# Fitting an antibody to an Albugo glutaredoxin domain

How does a binder cover a small hydrophobic patch when the surface around it is polar and charged? That is the problem posed by this glutaredoxin domain-containing protein from Albugo, where a tyrosine, a cysteine, a proline and a phenylalanine sit among lysines and other polar side chains. Burying the rings can favor binding, but any charge buried along with them needs a partner to replace the water it loses.

The target sequence: MSKEFVENEIKVNPVVVFSKSYCPFCTKTKSLLAKHSAKHKVIELDLVQDGEAIQATLHEMTGQNTVPNIFIGGQFVGGNSDLQKLEKEGVLVEKLKACGAI

The starting antibody Fv: VH: QVQLQESGPGLVKPSETLSLTCTVSGGSISDLAWSWIRQPPGKGLEWIGYITYKGRTNYNPSLKSRVTISVDTAKNQFSLNLNSVTAADTAVYYCARTYINDDRPGKSPVILQVWGQGTPVTVSS VL: DIVMTQSPLSLPVTPGEPASMSCRSSQSVLNSDDDLFLDWYLQKPGQSPQLLIYLGSIRFSGVSDRFSGSGSGTNFTLKISRVEAEDVGVYYCMQSRQRPPTFGPGTKVDIK

A model of the two together, with the target as the first chain:
Amino acid sequence: MSKEFVENEIKVNPVVVFSKSYCPFCTKTKSLLAKHSAKHKVIELDLVQDGEAIQATLHEMTGQNTVPNIFIGGQFVGGNSDLQKLEKEGVLVEKLKACGAI
Amino acid sequence: QVQLQESGPGLVKPSETLSLTCTVSGGSISDLAWSWIRQPPGKGLEWIGYITYKGRTNYNPSLKSRVTISVDTAKNQFSLNLNSVTAADTAVYYCARTYINDDRPGKSPVILQVWGQGTPVTVSS
Amino acid sequence: DIVMTQSPLSLPVTPGEPASMSCRSSQSVLNSDDDLFLDWYLQKPGQSPQLLIYLGSIRFSGVSDRFSGSGSGTNFTLKISRVEAEDVGVYYCMQSRQRPPTFGPGTKVDIK
């Protein structure tokens, strides 16, 4: 159930951010993606039915039990610090282009 | 919109226990963390401590021996007990919804996102 | 504890003009990921504090883009691009890089 949902979301969207609406690092992630005008889907785990189950599934799949939990082009990126590192290294734009987010 | 409201006695005698409750509305106490902060008259702010929704606490070392913060999820409330008060504990007391990453609490920022209105407490004979 | 200082302690301002205030920490508030664990709060007269800026530079929801935060390590600045009457109050910086989180003494902003 939650695994099928997660797998489908990461398959059909160039960028997926599993987020919580109150999380400051989720806000940083969304801001960075918006700076690049990247197409991205945000799933606010605190606002959706089964958000706890989805987060537990993400933890099982990725080893990360925190938000943001970020996928680009179907590949796990990690959290905000990982995304910011891609930006600092100059690699983020290439990844976003490769999956059609920009 | 989450709202927080402090309640409790405005006057407490020296050596007694100050007990305050924060009632949370417009959101569940079953996520995030919940802090107490105080402000003595005409002075700045002092963080007292927080409790996470899972019950993990963190207290200011200056107050740790006297402070207990607790949560009542059934009532959507959290509380402060400060033992053995003196005149130095006279302050306005605030509760606040707090961001903490509970998986890395010692390395997390402490961000006081939404504050209550504050309740004045005087410690006097 | 990390000691926070602020300057000036009193800042008279003129509506329509820019304003700037500083905060300094006794130790770096950067973590290993270069996040700045420094927040700014405004306490308007008769009100509780409210979050303005977190993680050094990110505006909290609903905060005017007239406010901006910047800084590095131990030195931090809050700027107001055009002062308005509702900006009056005491501005506190707070670090949370180490426990306990600690506030600065505040900068009191008043209209001239």

All structures here are computed, and every verdict on binding comes from a prediction of the interface, not an experiment. Antibody residues carry HC or LC for heavy or light chain and are numbered sequentially along each chain; residues without a chain label are the target's.

At the start, the HC loops meet Tyr22, Cys23, Pro24 and Phe25. The LC shares Pro24 and Phe25 and reaches out to Lys28, Ser81 and Lys88. Each mutant is built on the current lead, the best design so far, and compared with it.

## HC D31I/R104E

HC Asp31, in CDR-H1, only grazes Tyr22, and HC Arg104, in CDR-H3, has no steady contact. If you tried D31I/R104E, what would you anticipate for predicted binding? An improvement, and this mutant becomes the current lead.

HC Ile31 packs on Tyr22, while HC Glu104 stays free and LC Leu55 loses touch with Lys28. Covering the ring may help, but so may reversing a charge near a lysine-rich site.

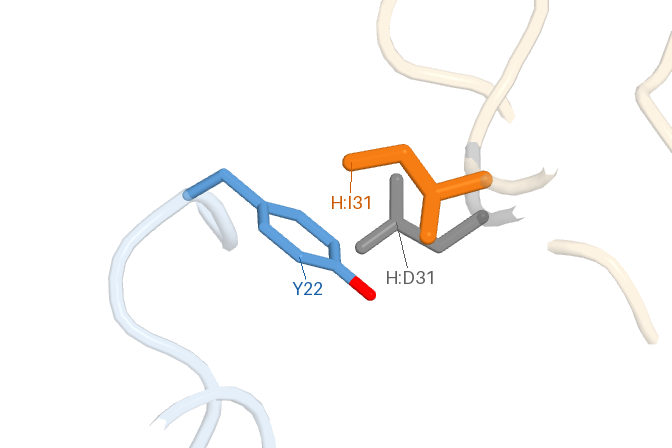
HC D31I beside Tyr22, with the old side chain in gray, the new one in orange and target residues in blue. The close-ups each come from a single predicted structure, whose polar contacts are dashed; the text goes by what most predictions agree on, which may be fewer bonds.

## HC D103Y/P109K

In CDR-H3, HC Asp103 brushes Asn65 and Thr66, and HC Pro109 packs on Phe25. What would you expect D103Y/P109K to do to predicted binding, if anything? Probably weaken it greatly.

The model cannot place this mutant with confidence. Losing a proline may loosen the loop and uncover Phe25, though the bulky tyrosine could also be responsible.

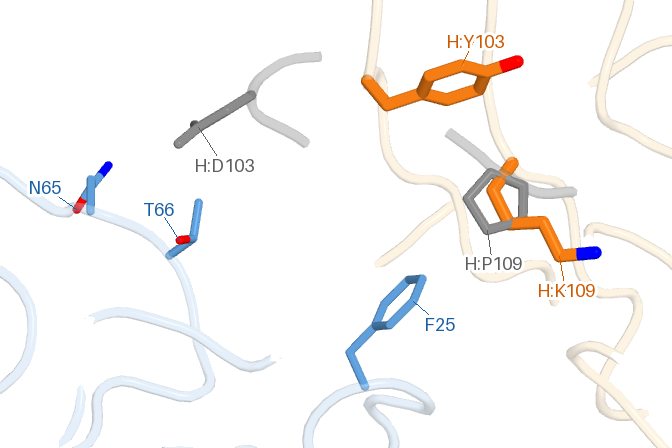
HC D103Y/P109K laid onto the earlier pose, with Phe25, Asn65 and Thr66.

## HC I29R

HC Ile29, in CDR-H1, makes no lasting contact with the target. Does I29R retain less predicted affinity than the current lead? Yes, it retains less.

HC Arg29 makes no contact either, so the contacts do not explain the decline.

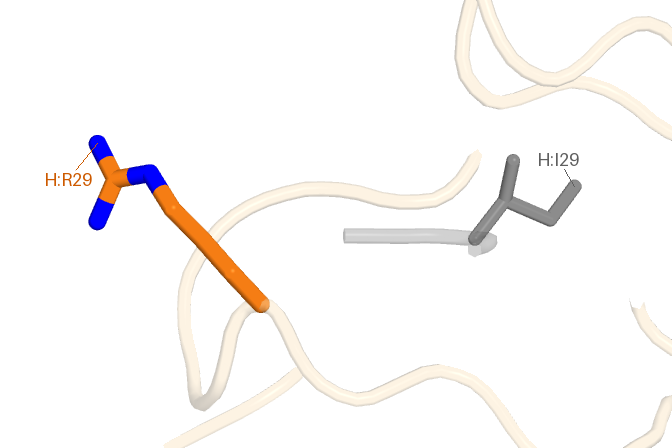
HC I29R, with the old binder laid onto the new pose and no target residue close enough to draw.

## HC Y99M and LC D33E/D34T

HC Tyr99 lies across Cys23, Pro24 and Phe25. In CDR-L1, LC Asp33 rests on Ser81 and LC Asp34 forms a salt bridge with Lys88. Could these edits cost the binder some of its modelled grip? Yes, the predicted grip loosens sharply.

The pose shifts. HC Met99 reaches only Pro24, LC Glu33 loses contact, and LC Thr34 meets Lys28 and Gln84 instead of Lys88. HC Asp103 gains Lys20 and Gln55, but HC Gln113 loses its hydrogen bond to Tyr22. A flexible methionine is probably a poor substitute for a broad ring, though the lost salt bridge may matter too.

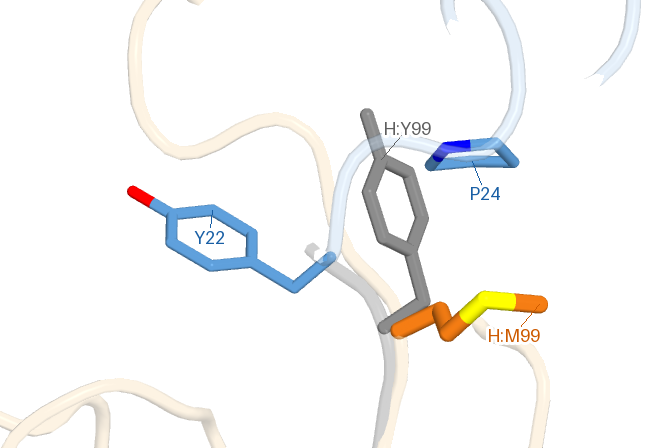
HC Y99M near Tyr22 and Pro24, with the old binder laid onto the new pose.

## HC I31L/L32M/P109M

HC Ile31 and HC Leu32 both pack on Tyr22, and HC Pro109 on Phe25. Is I31L/L32M/P109M predicted to bind more weakly than the current lead, or more strongly? Far more weakly, the model predicts.

No reliable pose emerges. All three replacements are hydrophobic, which suggests that shape or loop rigidity matters as well.

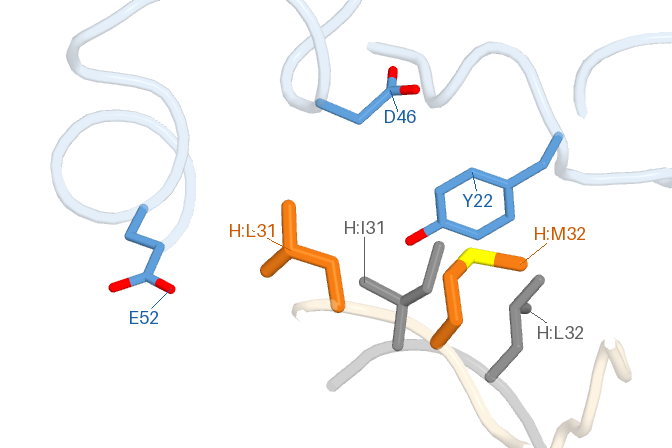
HC I31L/L32M with Tyr22, Asp46 and Glu52.

## HC Q113I and LC D33E/I58E

HC Gln113 hydrogen-bonds to the backbone of Tyr22, LC Asp33 touches Ser81, and LC Ile58, in CDR-L2, leans on Lys28. What would you anticipate for predicted binding with these edits? A decline.

LC Glu33 gains a hydrogen bond to Ser81 and LC Glu58 a salt bridge with Lys28, but HC Ile113 loses the target. Exposed polar pairs compete with water, so they may be too weak to offset that loss.

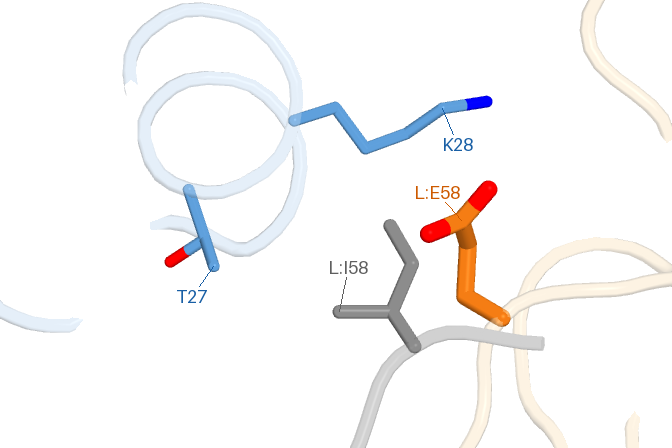
LC I58E with Thr27 and Lys28.

## HC L32S

HC Leu32 sits against the ring of Tyr22. What would you expect L32S to do to the computed binding strength? Probably weaken it.

HC Ser32 hardly reaches the ring, and LC Asp33 slips off Ser81, although the backbone of HC Ile31 gains a hydrogen bond to Tyr22. This lone edit suggests that position 32 needs enough hydrophobic bulk to cover the tyrosine.

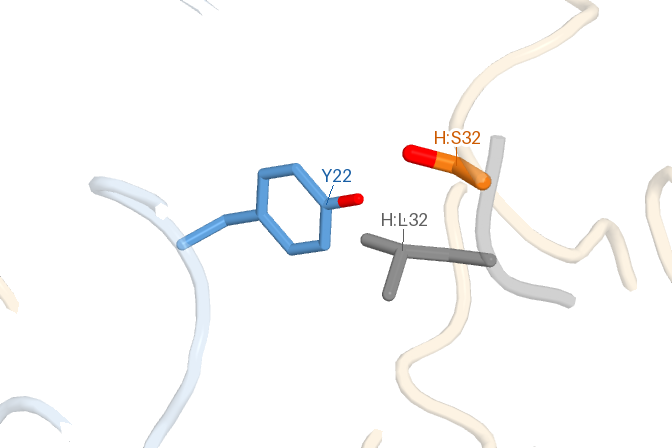
HC L32S beside Tyr22.

## HC I29R/I31D and LC Y54R

HC Ile29 is out of contact, HC Ile31 packs on Tyr22, and the framework residue LC Tyr54 packs on Pro24. Does this mutant retain less predicted affinity than the current lead? No, it holds more, and all three edits are carried forward.

The restored HC Asp31 now forms a salt bridge with Lys20 and a hydrogen bond to Tyr22. LC Arg54 keeps Pro24 and hydrogen-bonds to Thr27. Packing spreads too: HC Tyr99 adds Tyr22, LC Leu55 adds Pro24 and LC Ile58 adds Thr27. HC Arg29 remains free and was unfavorable alone, so the gain plausibly comes from the other edits or the combination.

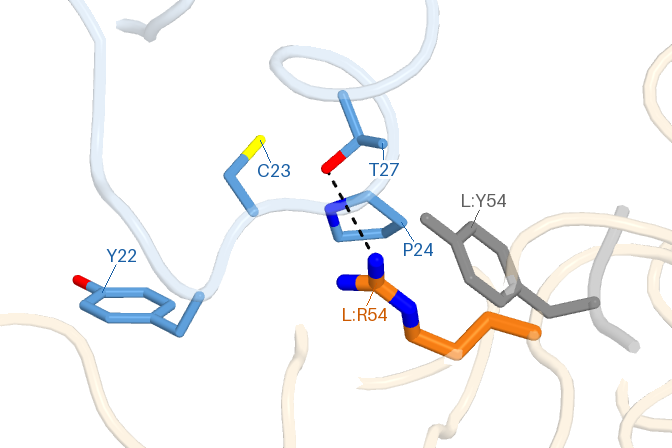
LC Y54R with Tyr22, Cys23, Pro24 and Thr27.

## HC R29I and LC V29L/R54Y

Neither HC Arg29 nor LC Val29 holds the target, while LC Arg54 engages Pro24 and Thr27. Could these edits cost the binder some predicted grip? Yes, the modelled grip loosens.

Both residues at position 29 stay out of contact, and LC Tyr54 keeps only Pro24. HC Asp31 leaves Lys20 to pack on Tyr22, and HC Tyr99 loses Phe25. These distant losses suggest that the edits change how the whole antibody sits.

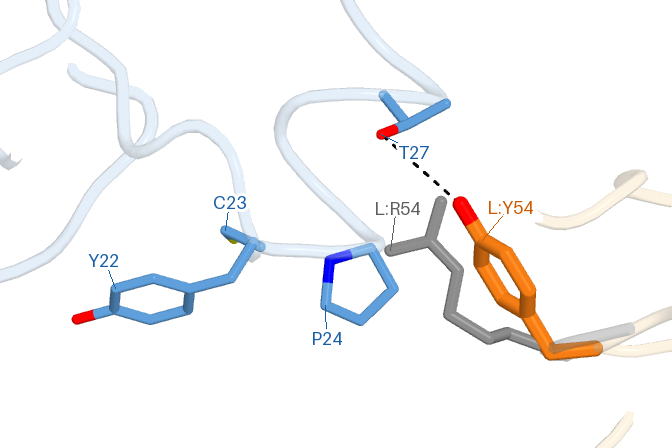
LC R54Y with Tyr22, Cys23, Pro24 and Thr27.

## HC D31A and LC D35L/F37E

HC Asp31 engages Lys20 and Tyr22. LC Asp35 packs on Phe25 and pairs with Lys28, and LC Phe37 skims Phe25. Would this mutant's predicted binding be weaker than the current lead's, or stronger? Much weaker, most likely.

Its pose is too uncertain to read. Removing two salt bridges while putting a carboxylate near Phe25 offers several possible causes.

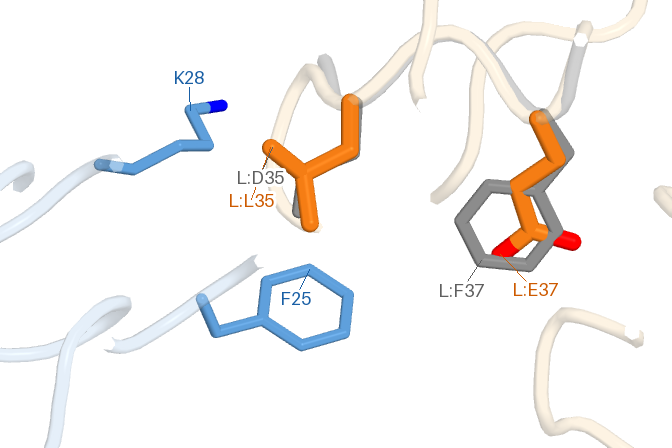
LC D35L/F37E laid onto the earlier pose, with Phe25 and Lys28.

## HC P105S/G106E/Q113M

HC Pro105 and HC Gly106 have no steady contacts, and HC Gln113 bonds to the Tyr22 backbone. If you tried P105S/G106E/Q113M, what would the prediction show? An improvement, making this the current lead.

HC Met113 packs on Tyr22, HC Ser105 and HC Glu106 stay free, and LC Arg54 loses its bond to Thr27. Methionine's long, flexible chain may reach where the earlier isoleucine did not. The other two edits could also contribute through loop shape or charge.

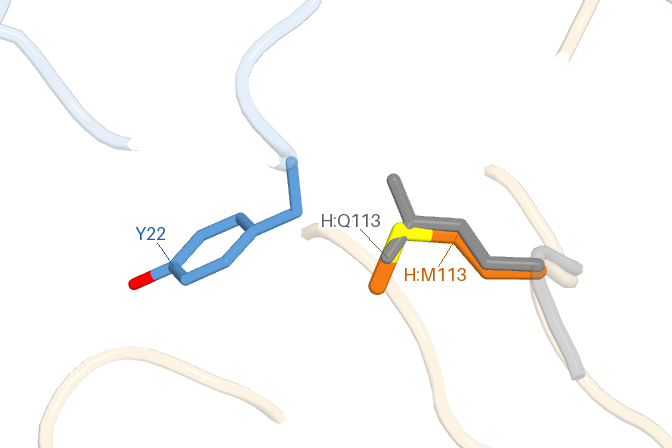
HC Q113M beside Tyr22.

## HC D103K/I111L and LC I58W

HC Asp103 now hydrogen-bonds to Asn65, HC Ile111 packs on Pro24, and LC Ile58 on Thr27 and Lys28. What would you expect these edits to do to modelled binding? Probably weaken it a great deal.

HC Lys103 and HC Leu111 keep their partners, LC Trp58 adds Ser31, and LC Arg54 regains Thr27, while LC Asp35 loses Phe25. That hardly explains so large a fall, though an added lysine may be unwelcome among the target's own.

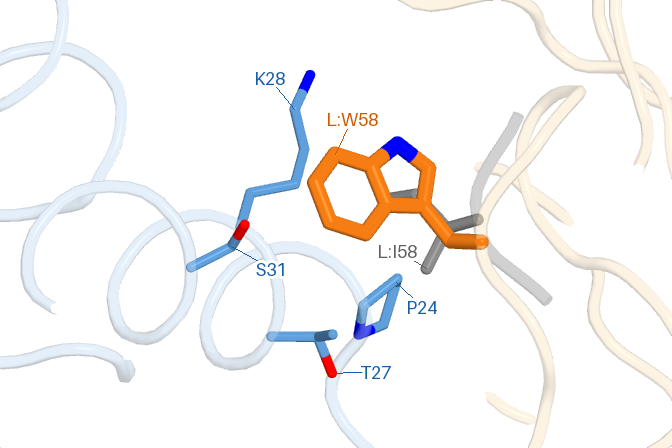
LC I58W with Pro24, Thr27, Lys28 and Ser31.

## HC D31H

HC Asp31 has a salt bridge with Lys20 and a hydrogen bond to Tyr22. Does D31H retain less predicted affinity than the current lead? No, it holds more, and takes over as the current lead.

HC His31 gives up both partners for a hydrogen bond to Glu52. With a lysine, a tyrosine and a glutamate within reach, this spot may suit a ring that can donate a hydrogen bond better than it suits a fixed negative charge.

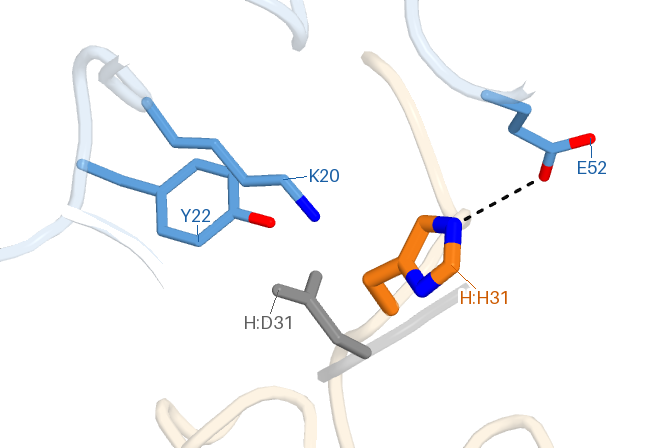
HC D31H with Lys20, Tyr22 and Glu52.

## LC R54E

LC Arg54 packs on Pro24 and now hydrogen-bonds to the Tyr22 backbone. Could R54E cost the binder some of its computed grip? No, the predicted grip stays about the same, and the current lead keeps its arginine.

LC Glu54 loses the hydrogen bond but still packs on Pro24. Neither that bond nor the positive charge appears essential here.

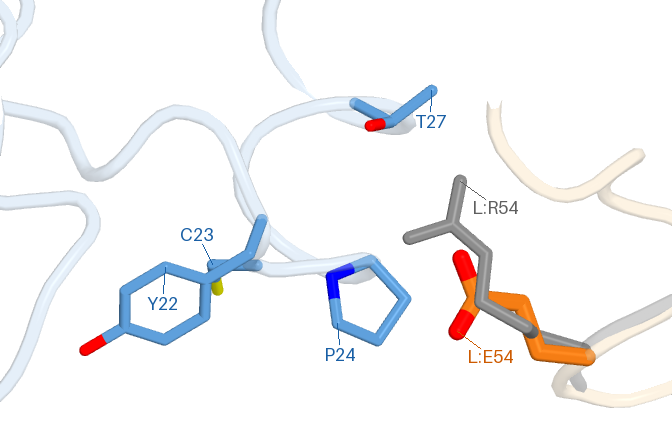
LC R54E with Tyr22, Cys23, Pro24 and Thr27.

## HC I111W and LC D33S/I58E

HC Ile111 now only brushes Pro24, LC Asp33 rests on Ser81, and LC Ile58 spans Pro24, Thr27 and Lys28. Is this mutant predicted to bind more weakly than the current lead, or more strongly? Far more weakly, by prediction.

HC Trp111 covers Pro24 and Phe25, but LC Ser33 scarcely meets Ser81 and LC Glu58 keeps only Pro24. HC Tyr99 loses Pro24, and HC Asp102 loses its bonds to Lys20 and Gln55 as HC His31 picks up Lys20. The tryptophan may crowd its neighbors while the LC edits thin the packing.

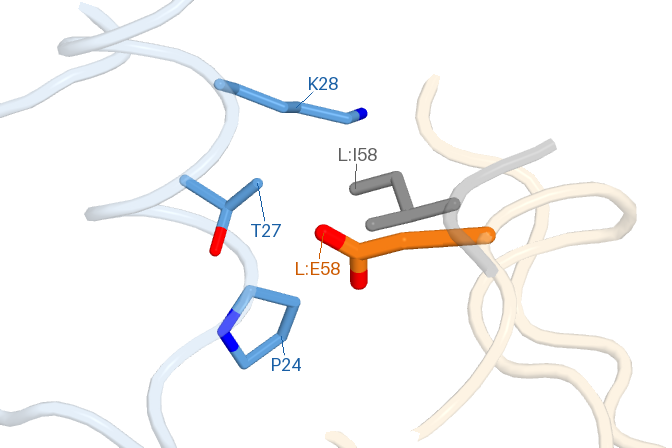
LC I58E with Pro24, Thr27 and Lys28.

## HC D103N and LC D33H/L55V

HC Asp103 lies against Thr66, LC Asp33 against Ser81, and LC Leu55 against Pro24 and Phe25. What would you anticipate for predicted binding with these edits? A steep decline.

Locally, little looks amiss: HC Asn103 bonds to the Asn65 backbone, LC His33 bonds to Ser81, and LC Val55 keeps both partners. Yet HC Asp102 loses Gln55 and Thr66, while other HC residues gain some packing. Removing two negative charges or shortening the leucine might account for the drop.

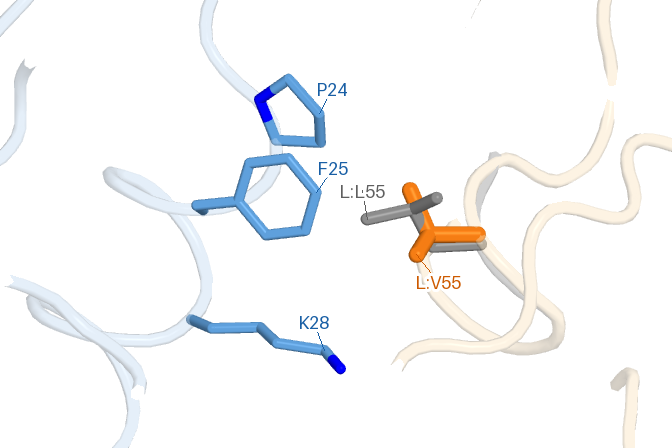
LC L55V with Pro24, Phe25 and Lys28.

## HC D102E/E104K

HC Asp102 pairs with Lys20, hydrogen-bonds to Gln55 and packs on Thr66, while HC Glu104 is free. What would you expect D102E/E104K to do to predicted binding? Probably weaken it.

Neither new residue holds the target. Glutamate keeps the charge, but its extra carbon may misplace the carboxylate, and HC Lys104 could add repulsion.

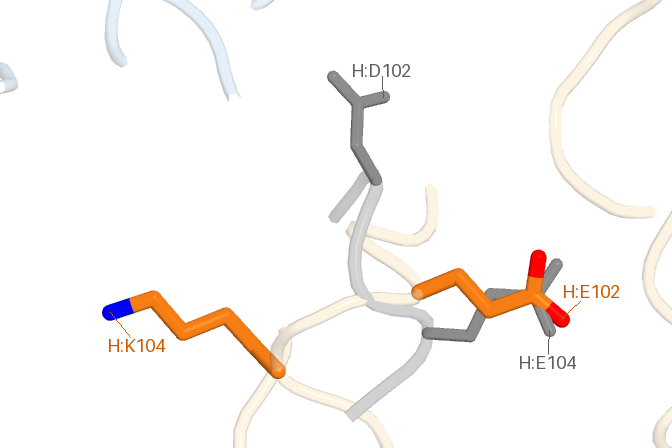
HC D102E/E104K, with the old binder laid onto the new pose and no target residue close enough to draw.

## HC Y53E and LC D35N/L55A

HC Tyr53, in CDR-H2, grazes Glu52. LC Asp35 engages Phe25 and Lys28, and LC Leu55 covers Pro24 and Phe25. Does this mutant retain less predicted affinity than the current lead? Yes, far less.

The model settles on no trustworthy pose. Setting an acid near Glu52, neutralizing the partner of Lys28 and trimming the leucine could each do harm.

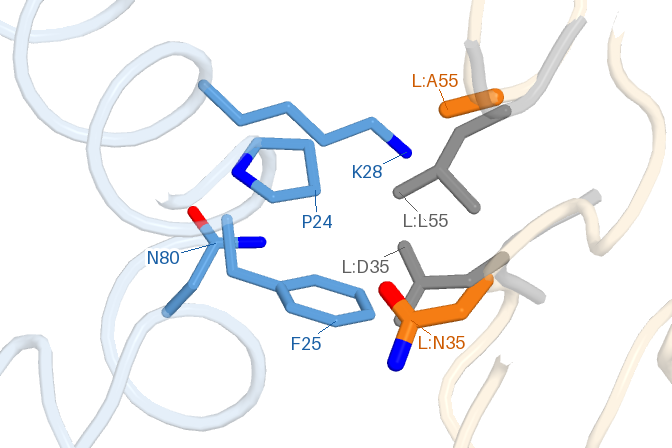
LC D35N/L55A laid onto the earlier pose, with Pro24, Phe25, Lys28 and Asn80.

## What this target wants

The best design is the HC D31H mutant, which differs from the start by HC I29R/D31H/R104E/P105S/G106E/Q113M and LC Y54R. It is predicted to bind far better than the starting antibody, with a confidently modelled interface.

Its sequences: VH: QVQLQESGPGLVKPSETLSLTCTVSGGSRSHLAWSWIRQPPGKGLEWIGYITYKGRTNYNPSLKSRVTISVDTAKNQFSLNLNSVTAADTAVYYCARTYINDDESEKSPVILMVWGQGTPVTVSS VL: DIVMTQSPLSLPVTPGEPASMSCRSSQSVLNSDDDLFLDWYLQKPGQSPQLLIRLGSIRFSGVSDRFSGSGSGTNFTLKISRVEAEDVGVYYCMQSRQRPPTFGPGTKVDIK

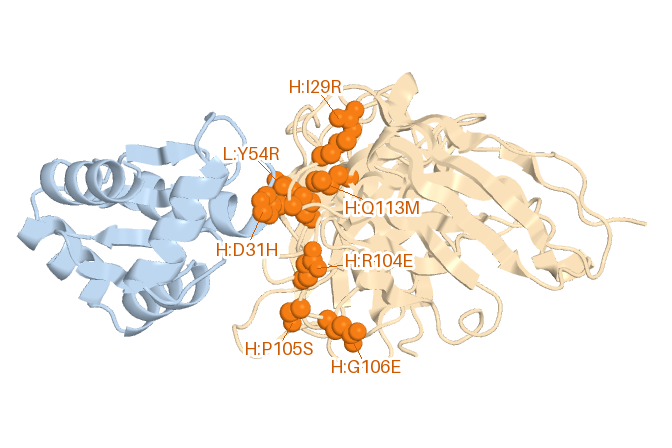
The whole final complex, with the target in pale blue, the binder in pale orange and side chains that differ from the start as orange spheres.

The predictions favor close hydrophobic cover from Tyr22 to Phe25. That means a broad aromatic at HC 99, leucine at HC 32 and methionine at HC 113 against Tyr22, proline at HC 109 on Phe25, and medium aliphatic side chains at LC 55 and LC 58. LC 54 rests on Pro24 and accepts either charge.

Around the rim, they favor aspartates: HC 102 for Lys20, LC 35 for Lys28 and LC 34 for Lys88, with HC 103 and LC 33 near Thr66 and Ser81. HC 31 does best as a histidine facing Glu52.

The predictions disfavor shrinking the side chains that cover the rings, replacing HC Pro109, stripping away those aspartates, adding lysines to CDR-H3, and putting tryptophan at HC 111 or LC 58. Most of these warnings rest on combined edits, so the preferences at HC 31 and HC 32, each tested alone, are the firmest.